# Mutations in a minibinder against a Blautia barstar domain protein

The target was a barstar (barnase inhibitor) domain-containing protein from Blautia.

Target sequence, possibly a single domain: MQEVYVNGEEFDKAEDVWEYLKEELGLEAGDVGGLYDALTELSDDTKITIDMSQVADDDLLDAMEHMVEVMEEAAGESDYLEVVCIE

Starting binder sequence: QSRRERRRREAREIVDDILERQGPNLSRGDLVYIIVEIIRYLDDEDMERMLERIREILKSQGERAIDDFDRMVDRLRARRDERRRRRRRRRRR

Folding the sequences together gives this model.
Amino acid sequence: MQEVYVNGEEFDKAEDVWEYLKEELGLEAGDVGGLYDALTELSDDTKITIDMSQVADDDLLDAMEHMVEVMEEAAGESDYLEVVCIE
Amino acid sequence: QSRRERRRREAREIVDDILERQGPNLSRGDLVYIIVEIIRYLDDEDMERMLERIREILKSQGERAIDDFDRMVDRLRARRDERRRRRRRRRRR
């Protein structure tokens, strides 16, 4: 089982969060538009926790919320994926 | 311009760009991404127009694609409404 924790407090920009996810999960997506497809193609049990509770920057918070909505759609399609959001 | 207005403009540009460049070759991932953009950031008039535009593209792919699209839109709008309710409760404190 893969477990990834994303602490939004550690990031300045949404691009950095996306790059972190790609690195931690071994995703081959180019831009964030590929997030859904990459997640639904995972074949190992995966849990992703997105912690936005300490994010102060409104632009970053908004972008992370967008990513979470996409990830939640992917989790609805995949039996391998669980997404937990901490707000 | 407000931050909300900037985001709305950016979302409109992203959706237009993806729909123009990919058209009938729209991947499921791109579809999900732009539907989320539409629902999160566009005002009601632009949202309805863009959702209808996507629906027209999907008609060529069959009834299943339309049904899947409609269900996804319903889920995303419900999540948006729930998030907006939570934000209003927090601000009233």
């Amino acid at each position: 089982m893969q477990e990834v924790y994303v602490n939004g407090e550690e990031f300045d920009k949404a691009e950095d969060v996306w790059e972190y996810l790609k690195e931690e999960l071994g995703l081959e997506a180019g831009d964030v538009g590929g997030l859904y497809d990459a997640l639904t193609e995972l074949s190992d049990d995966t849990k992703i926790t997105i912690d936005m509770s300490q994010v102060a920057d409104d632009d970053l918070l908004d972008a992370m919320e967008h990513m979470v909505e996409v990830m939640e759609e992917a989790a609805g399609e995949s039996d391998y994926l669980e997404v937990v959001c901490i707000e | 311009q407000s931050r909300r207005e900037r985001r709305r403009r950016e979302a409109r540009e992203i959706v237009d760009d993806i729909l123009e460049r990919q058209g009938p070759n729209l991947s499921r991932g791109d579809l999900v991404y732009i539907i989320v953009e539409i629902i999160r950031y566009l005002d009601d008039e632009d949202m309805e127009r863009m959702l209808e535009r996507i629906r027209e593209i999907l008609k060529s792919q069959g009834e299943r694609a339309i049904d899947d699209f409609d269900r996804m839109v319903d889920r995303l709008r419900a999540r948006r409404d729930e998030r907006r309710r939570r934000r209003r409760r927090r601000r009233r404190r």

All structures and effects on binding were predicted computationally rather than measured.

## Glutamate 37 to lysine

Bearing the glutamate 37 to lysine mutation, the binder was predicted to bind more strongly. Both side chains lay against target His66 from helix 2, while binder Arg7 gained a salt bridge to target Asp58 and binder Arg83 packed against target Glu69. Removing a negative charge probably suited this acidic surface. The mutation was carried forward.

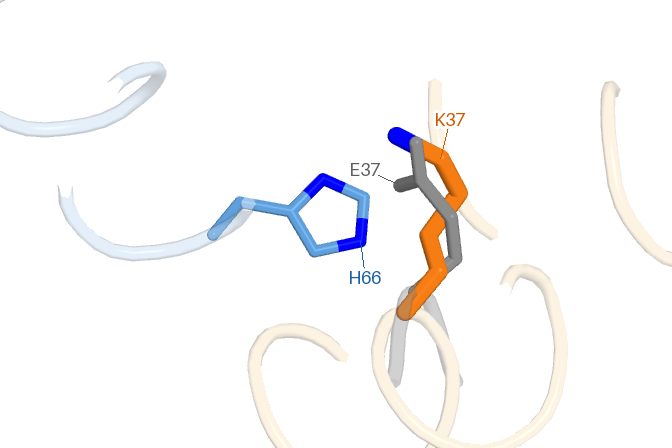
Glutamate 37 to lysine beside target His66, with the old side chain gray, the new one orange and target residues blue. Each close-up shows one of several predicted models, with close polar atoms joined by dashes; a bond that most other predictions lack is treated as absent in the text.

## Tyrosine 33 to serine, arginine 40 to asparagine, arginine 75 to histidine

Here the three mutations sharply lowered predicted binding. Ser33 still touched target Val32 but lost the ring's contacts with target Gly33 and His66. Asn40 replaced three salt bridges with hydrogen bonds to target His66 and Glu69, and His75 reduced the bridge with target Glu73 to a hydrogen bond. Lost packing and lost charge pairing could both have contributed.

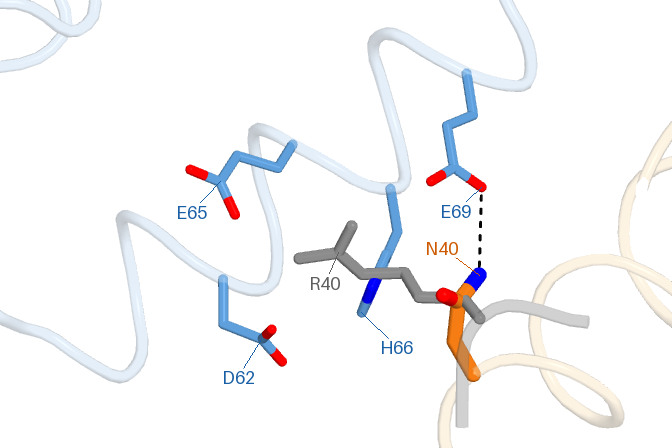
Arginine 40 to asparagine, with target Asp62, Glu65, His66 and Glu69.

## Arginine 28 to lysine, aspartate 30 to glutamine, lysine 37 to leucine

When modeled, this combination appeared to impair binding. Lys28 and Leu37 preserved packing on target Tyr36 and His66, respectively, and Gln30 removed a like charge near target Asp31. These seemingly benign changes did not explain the decline, although the charge of binder Lys37 was also gone.

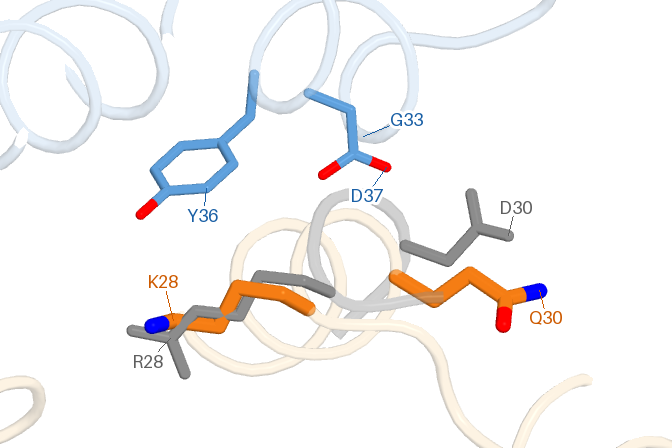
Arginine 28 to lysine and aspartate 30 to glutamine, with target Gly33, Tyr36 and Asp37.

## Arginine 7 to aspartate

With arginine 7 changed to aspartate, the binder was expected to bind less strongly. The arginine, in helix 1, had formed salt bridges with target Asp58, Asp59 and Asp62. Aspartate lost them all and placed a negative charge near the latter two, which probably repelled it.

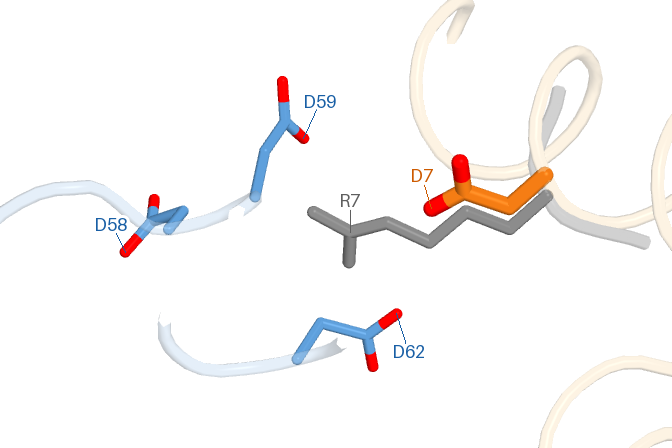
Arginine 7 to aspartate, with target Asp58, Asp59 and Asp62.

## Valine 36 to arginine, arginine 83 to asparagine, arginine 87 to tyrosine

Here the mutations greatly lowered predicted binding, and the mutant could not be placed reliably on the target. Binder Val36 had nestled among target His66, Glu69 and Val70, while both arginines had paired with target glutamates. Crowding at the valine site and lost salt bridges were plausible causes, but there were no dependable new contacts to examine.

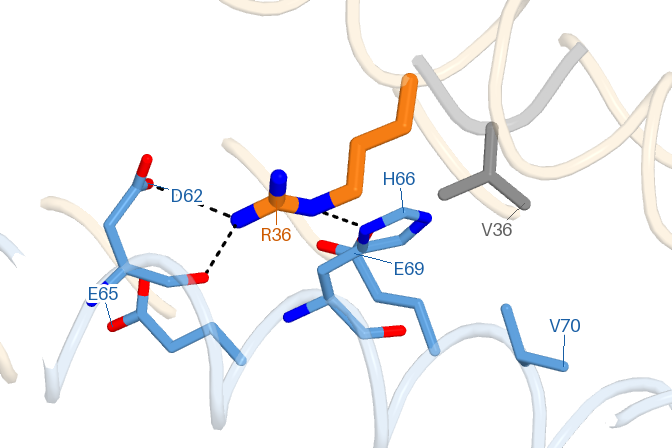
Valine 36 to arginine, with target His66, Glu69 and Val70.

## Arginine 6 to histidine, arginine 79 to leucine, arginine 83 to tyrosine

Modeled together, these mutations appeared to impair binding severely. His6 lost the salt bridge to target Asp59, and Leu79 the one to target Glu73. Tyr83 packed against target Val68, Glu69, Cys85 and Glu87 and hydrogen-bonded to target Glu72, but this apparently could not offset the removal of three positive charges.

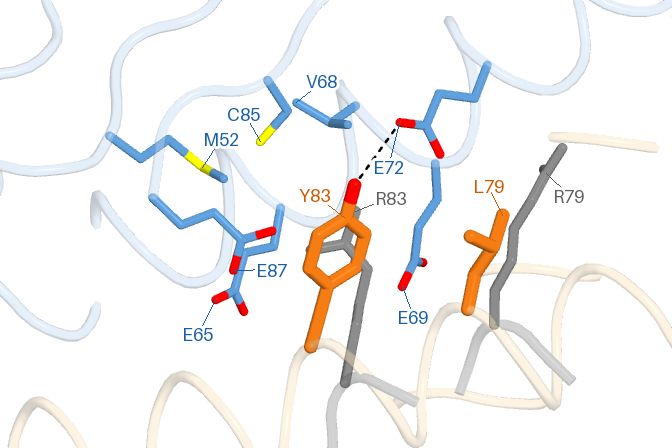
Arginine 83 to tyrosine and arginine 79 to leucine, with target Val68, Glu69, Glu72, Cys85 and Glu87.

## Arginine 28 to lysine

Bearing only arginine 28 to lysine, the binder had essentially unchanged predicted affinity. Lysine, also long and positively charged, rested on target Tyr36 as arginine had. The earlier decline with this mutation therefore probably arose from the accompanying changes at binder positions 30 or 37.

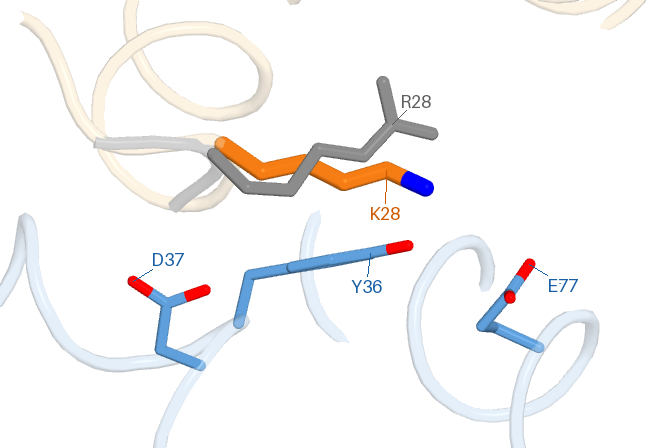
Arginine 28 to lysine, with target Tyr36, Asp37 and Glu77.

## Tyrosine 33 to phenylalanine, lysine 37 to histidine, arginine 87 to lysine

Here the combination lowered computed binding. Phe33 retained the tyrosine's packing, and His37 added a hydrogen bond to target His66, but Lys87 only grazed target Glu65, where arginine had made a salt bridge. The lost bridge, reduced charge or missing hydroxyl may have mattered; this mutant did not separate them.

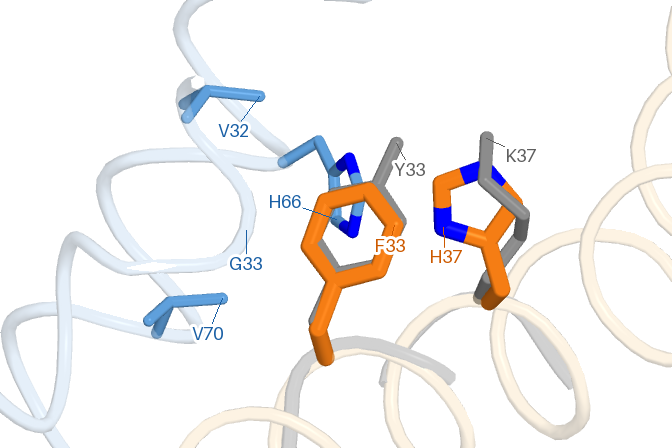
Tyrosine 33 to phenylalanine and lysine 37 to histidine, with target Val32, Gly33, His66 and Val70.

## Arginine 79 to leucine

Arginine 79 to leucine was modeled alone, and it appeared to impair binding. From helix 4, the arginine had lain against target Glu72 and paired with target Glu73, which leucine merely brushed. This acidic patch seemed to favor a long, positive side chain.

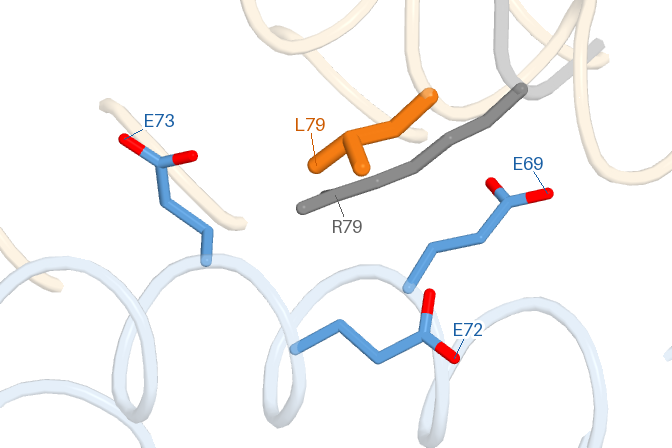
Arginine 79 to leucine, with target Glu69, Glu72 and Glu73.

## Arginine 3 to histidine, arginine 7 to methionine, lysine 37 to glycine

Bearing these mutations, the binder was predicted to bind more strongly. The two arginines' salt bridges gave way to contacts centered on target His66. Binder His3 hydrogen-bonded to that residue, packed against target Ala63 and made a backbone hydrogen bond with target Asp59. Met7 also lay against target His66, which Gly37 scarcely touched.

Binder Asp30 and Tyr33 gained backbone hydrogen bonds with target Gly33 and His66, respectively. Removing the side chain at position 37 may have allowed a closer fit that outweighed the lost charges, although no mutation was isolated. All three were carried forward.

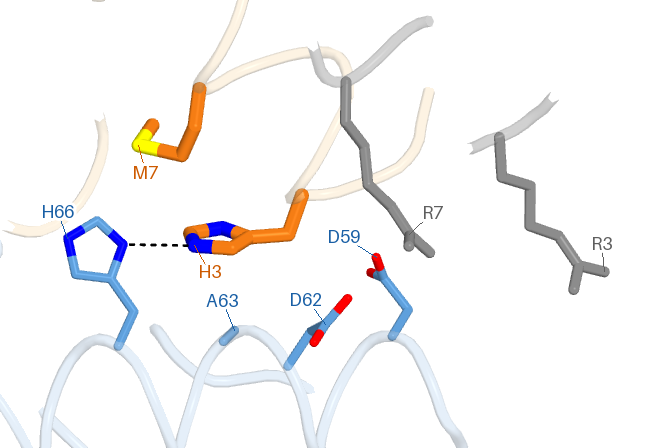
Arginine 3 to histidine and arginine 7 to methionine, with target Asp59, Asp62, Ala63 and His66 and the old binder overlaid on the new pose.

## Valine 36 to methionine, methionine 72 to isoleucine, leucine 76 to tyrosine

Here predicted binding fell far below that of the best design so far. Met36 reached target Glu73 but lost target His66. Tyr76 hydrogen-bonded to target Glu73 while giving up target Glu69, and position 72 remained marginal. Binder Asp30 also lost its contacts with target Gly33, suggesting that added bulk disturbed the fit.

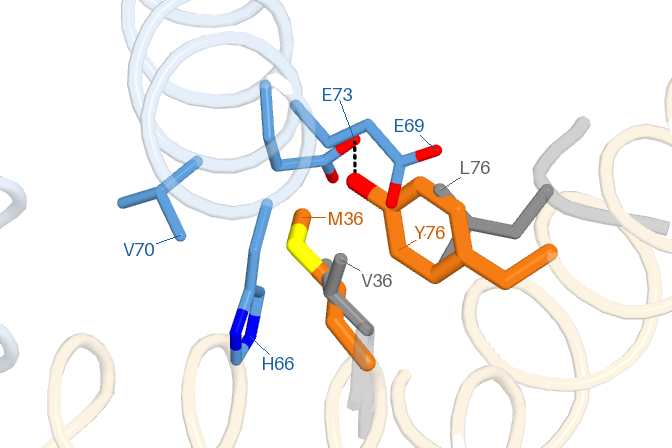
Valine 36 to methionine and leucine 76 to tyrosine, with target His66, Glu69, Val70 and Glu73.

## Arginine 87 to methionine

The mutation modeled in this case was arginine 87 to methionine, and it appeared to leave binding unaffected. In the best design so far, this helix 4 arginine no longer made a persistent target contact, and methionine made none either.

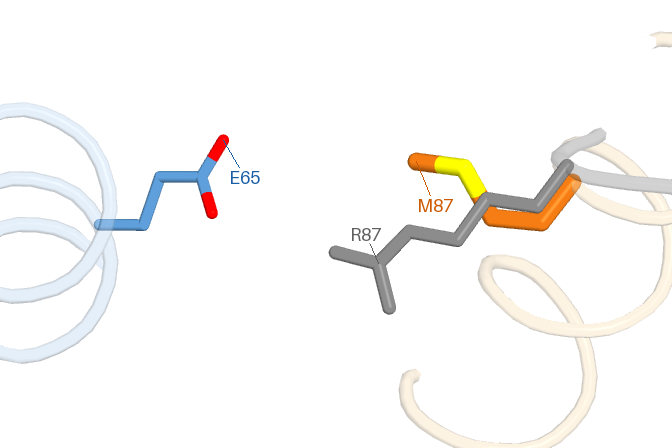
Arginine 87 to methionine, with target Glu65.

## Tyrosine 33 to methionine

With tyrosine 33 changed to methionine, the binder was predicted to bind much less strongly. Methionine retained contact with target Val32 and His66 and added target Val70. However, target His66 lost its hydrogen bond with binder His3 and its packing with binder Met7, and binder Tyr41 lost its bond to the backbone of target Asp62. The rigid ring may have supported these neighboring contacts in a way a flexible chain could not.

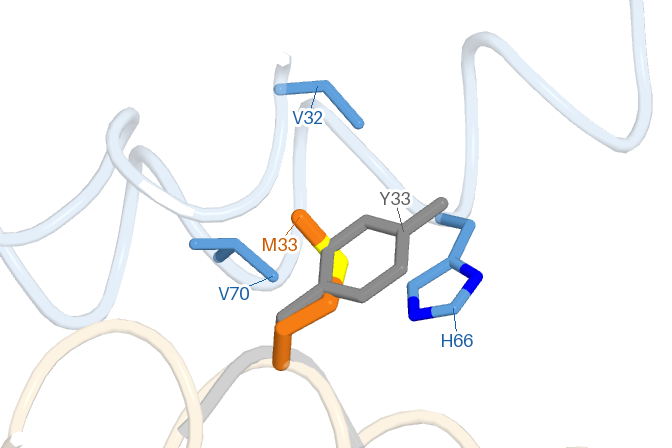
Tyrosine 33 to methionine, with target Val32, His66 and Val70.

## Tyrosine 33 to leucine, valine 36 to glycine, tyrosine 41 to phenylalanine

Here the mutations markedly lowered computed binding. Leu33 kept the tyrosine's partners, but Gly36 gave up the valine's packing, and Phe41 lost the hydrogen bond to target Asp62. Binder His3 and Met7 again lost their interactions with target His66, consistent with a role for the ring at position 33, although a gap at position 36 could also have contributed.

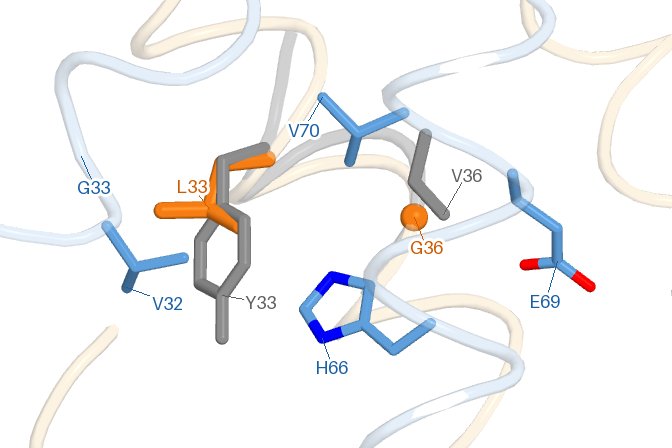
Tyrosine 33 to leucine and valine 36 to glycine, with target Val32, His66, Glu69 and Val70.

## Aspartate 30 to glutamate, arginine 40 to leucine, tyrosine 41 to phenylalanine

When modeled, these mutations appeared to enhance binding. Leu40 gave up three salt bridges but packed against target Glu65, His66 and Glu69, while binder Arg83 gained a bridge to target Glu65. Phe41 stayed against target Asp62 and His66. Glu30 remained near the like charge of target Asp31 and lost the backbone hydrogen bond with target Gly33.

Nonpolar packing around target His66 may have repaid the lost polar contacts, but individual contributions were unresolved. All three mutations were carried forward.

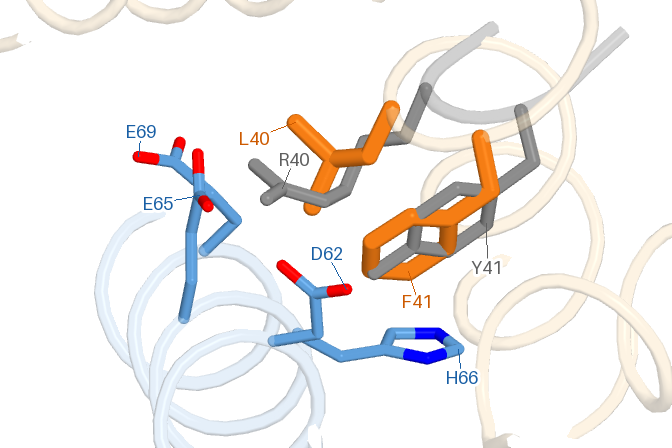
Arginine 40 to leucine and tyrosine 41 to phenylalanine, with target Asp62, Glu65, His66 and Glu69.

## Isoleucine 18 to tyrosine, arginine 28 to lysine, arginine 87 to methionine

Bearing these mutations, the binder was expected to bind about as strongly as the best design so far. Position 18 made no lasting target contact, and Lys28 stayed on target Tyr36. Binder Arg87 had by now engaged target Leu61 and regained its salt bridge to target Glu65, yet methionine gave up both at no apparent net cost.

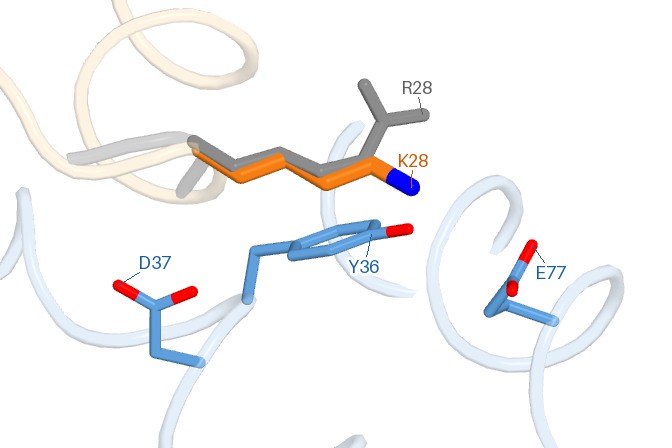
Arginine 28 to lysine, with target Tyr36, Asp37 and Glu77.

## Arginine 28 to lysine, isoleucine 34 to leucine, arginine 87 to methionine

Here the combination kept predicted binding steady. Neither side chain at binder position 34 consistently engaged the target, and Lys28 preserved the packing on target Tyr36. Met87 only skimmed target Leu61 and Glu87, again suggesting that its predecessor's salt bridge was dispensable.

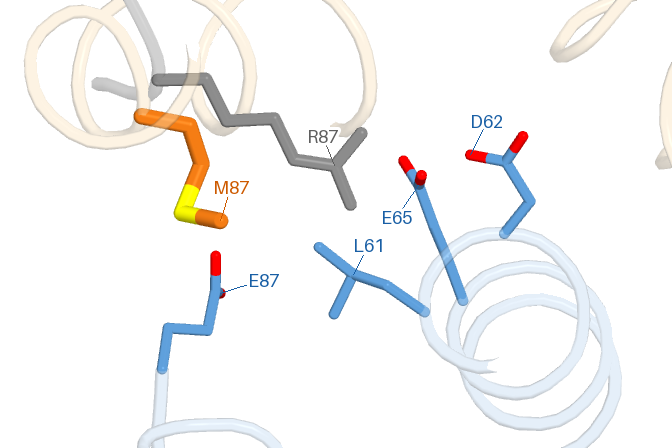
Arginine 87 to methionine, with target Leu61, Asp62, Glu65 and Glu87.

## Arginine 28 to lysine

Arginine 28 to lysine was modeled alone in the updated binder, and it appeared to leave binding unaffected. Contact with target Tyr36 persisted. Binder Glu30 lost both its packing on target Gly33 and its unfavorable proximity to target Asp31. The mutation was not retained.

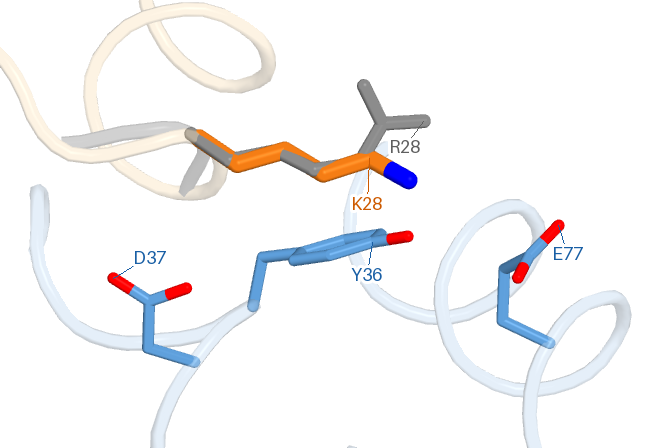
Arginine 28 to lysine, with target Tyr36, Asp37 and Glu77.

## The resulting design and the target's preferences

The best design overall combined arginine 3 to histidine, arginine 7 to methionine, aspartate 30 to glutamate, glutamate 37 to glycine, arginine 40 to leucine and tyrosine 41 to phenylalanine. It was predicted to bind far more strongly than the starting design, with a confidently modeled interface.

Final binder sequence: QSHRERMRREAREIVDDILERQGPNLSRGELVYIIVGIILFLDDEDMERMLERIREILKSQGERAIDDFDRMVDRLRARRDERRRRRRRRRRR

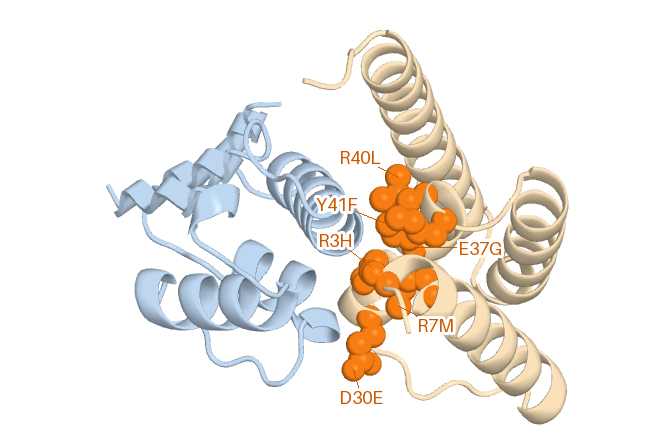
The final complex, with the target pale blue, the binder pale orange and side chains that differ from the start as orange spheres.

The predictions favored a close-fitting, largely nonpolar center around target His66. Binder helix 2 supplied it through aromatic Tyr33, compact Val36, minimal Gly37 and hydrophobic Leu40 and Phe41, joined by His3 and Met7 from helix 1. Of these choices, only Tyr33 was supported by a single mutation; the others rested on combinations. Along helix 4, the predictions favored long, positive side chains facing target Glu65, Glu69, Glu73 and Glu87, most clearly binder Arg79 and probably Arg75 and Arg83. Binder position 28 accepted lysine, and position 87 accepted methionine.

The predictions argued against acidic residues at binder positions 7 and 37, losing the ring at position 33, and stripping the charge from position 79. Combined mutants also cautioned against a much larger or smaller side chain at position 36.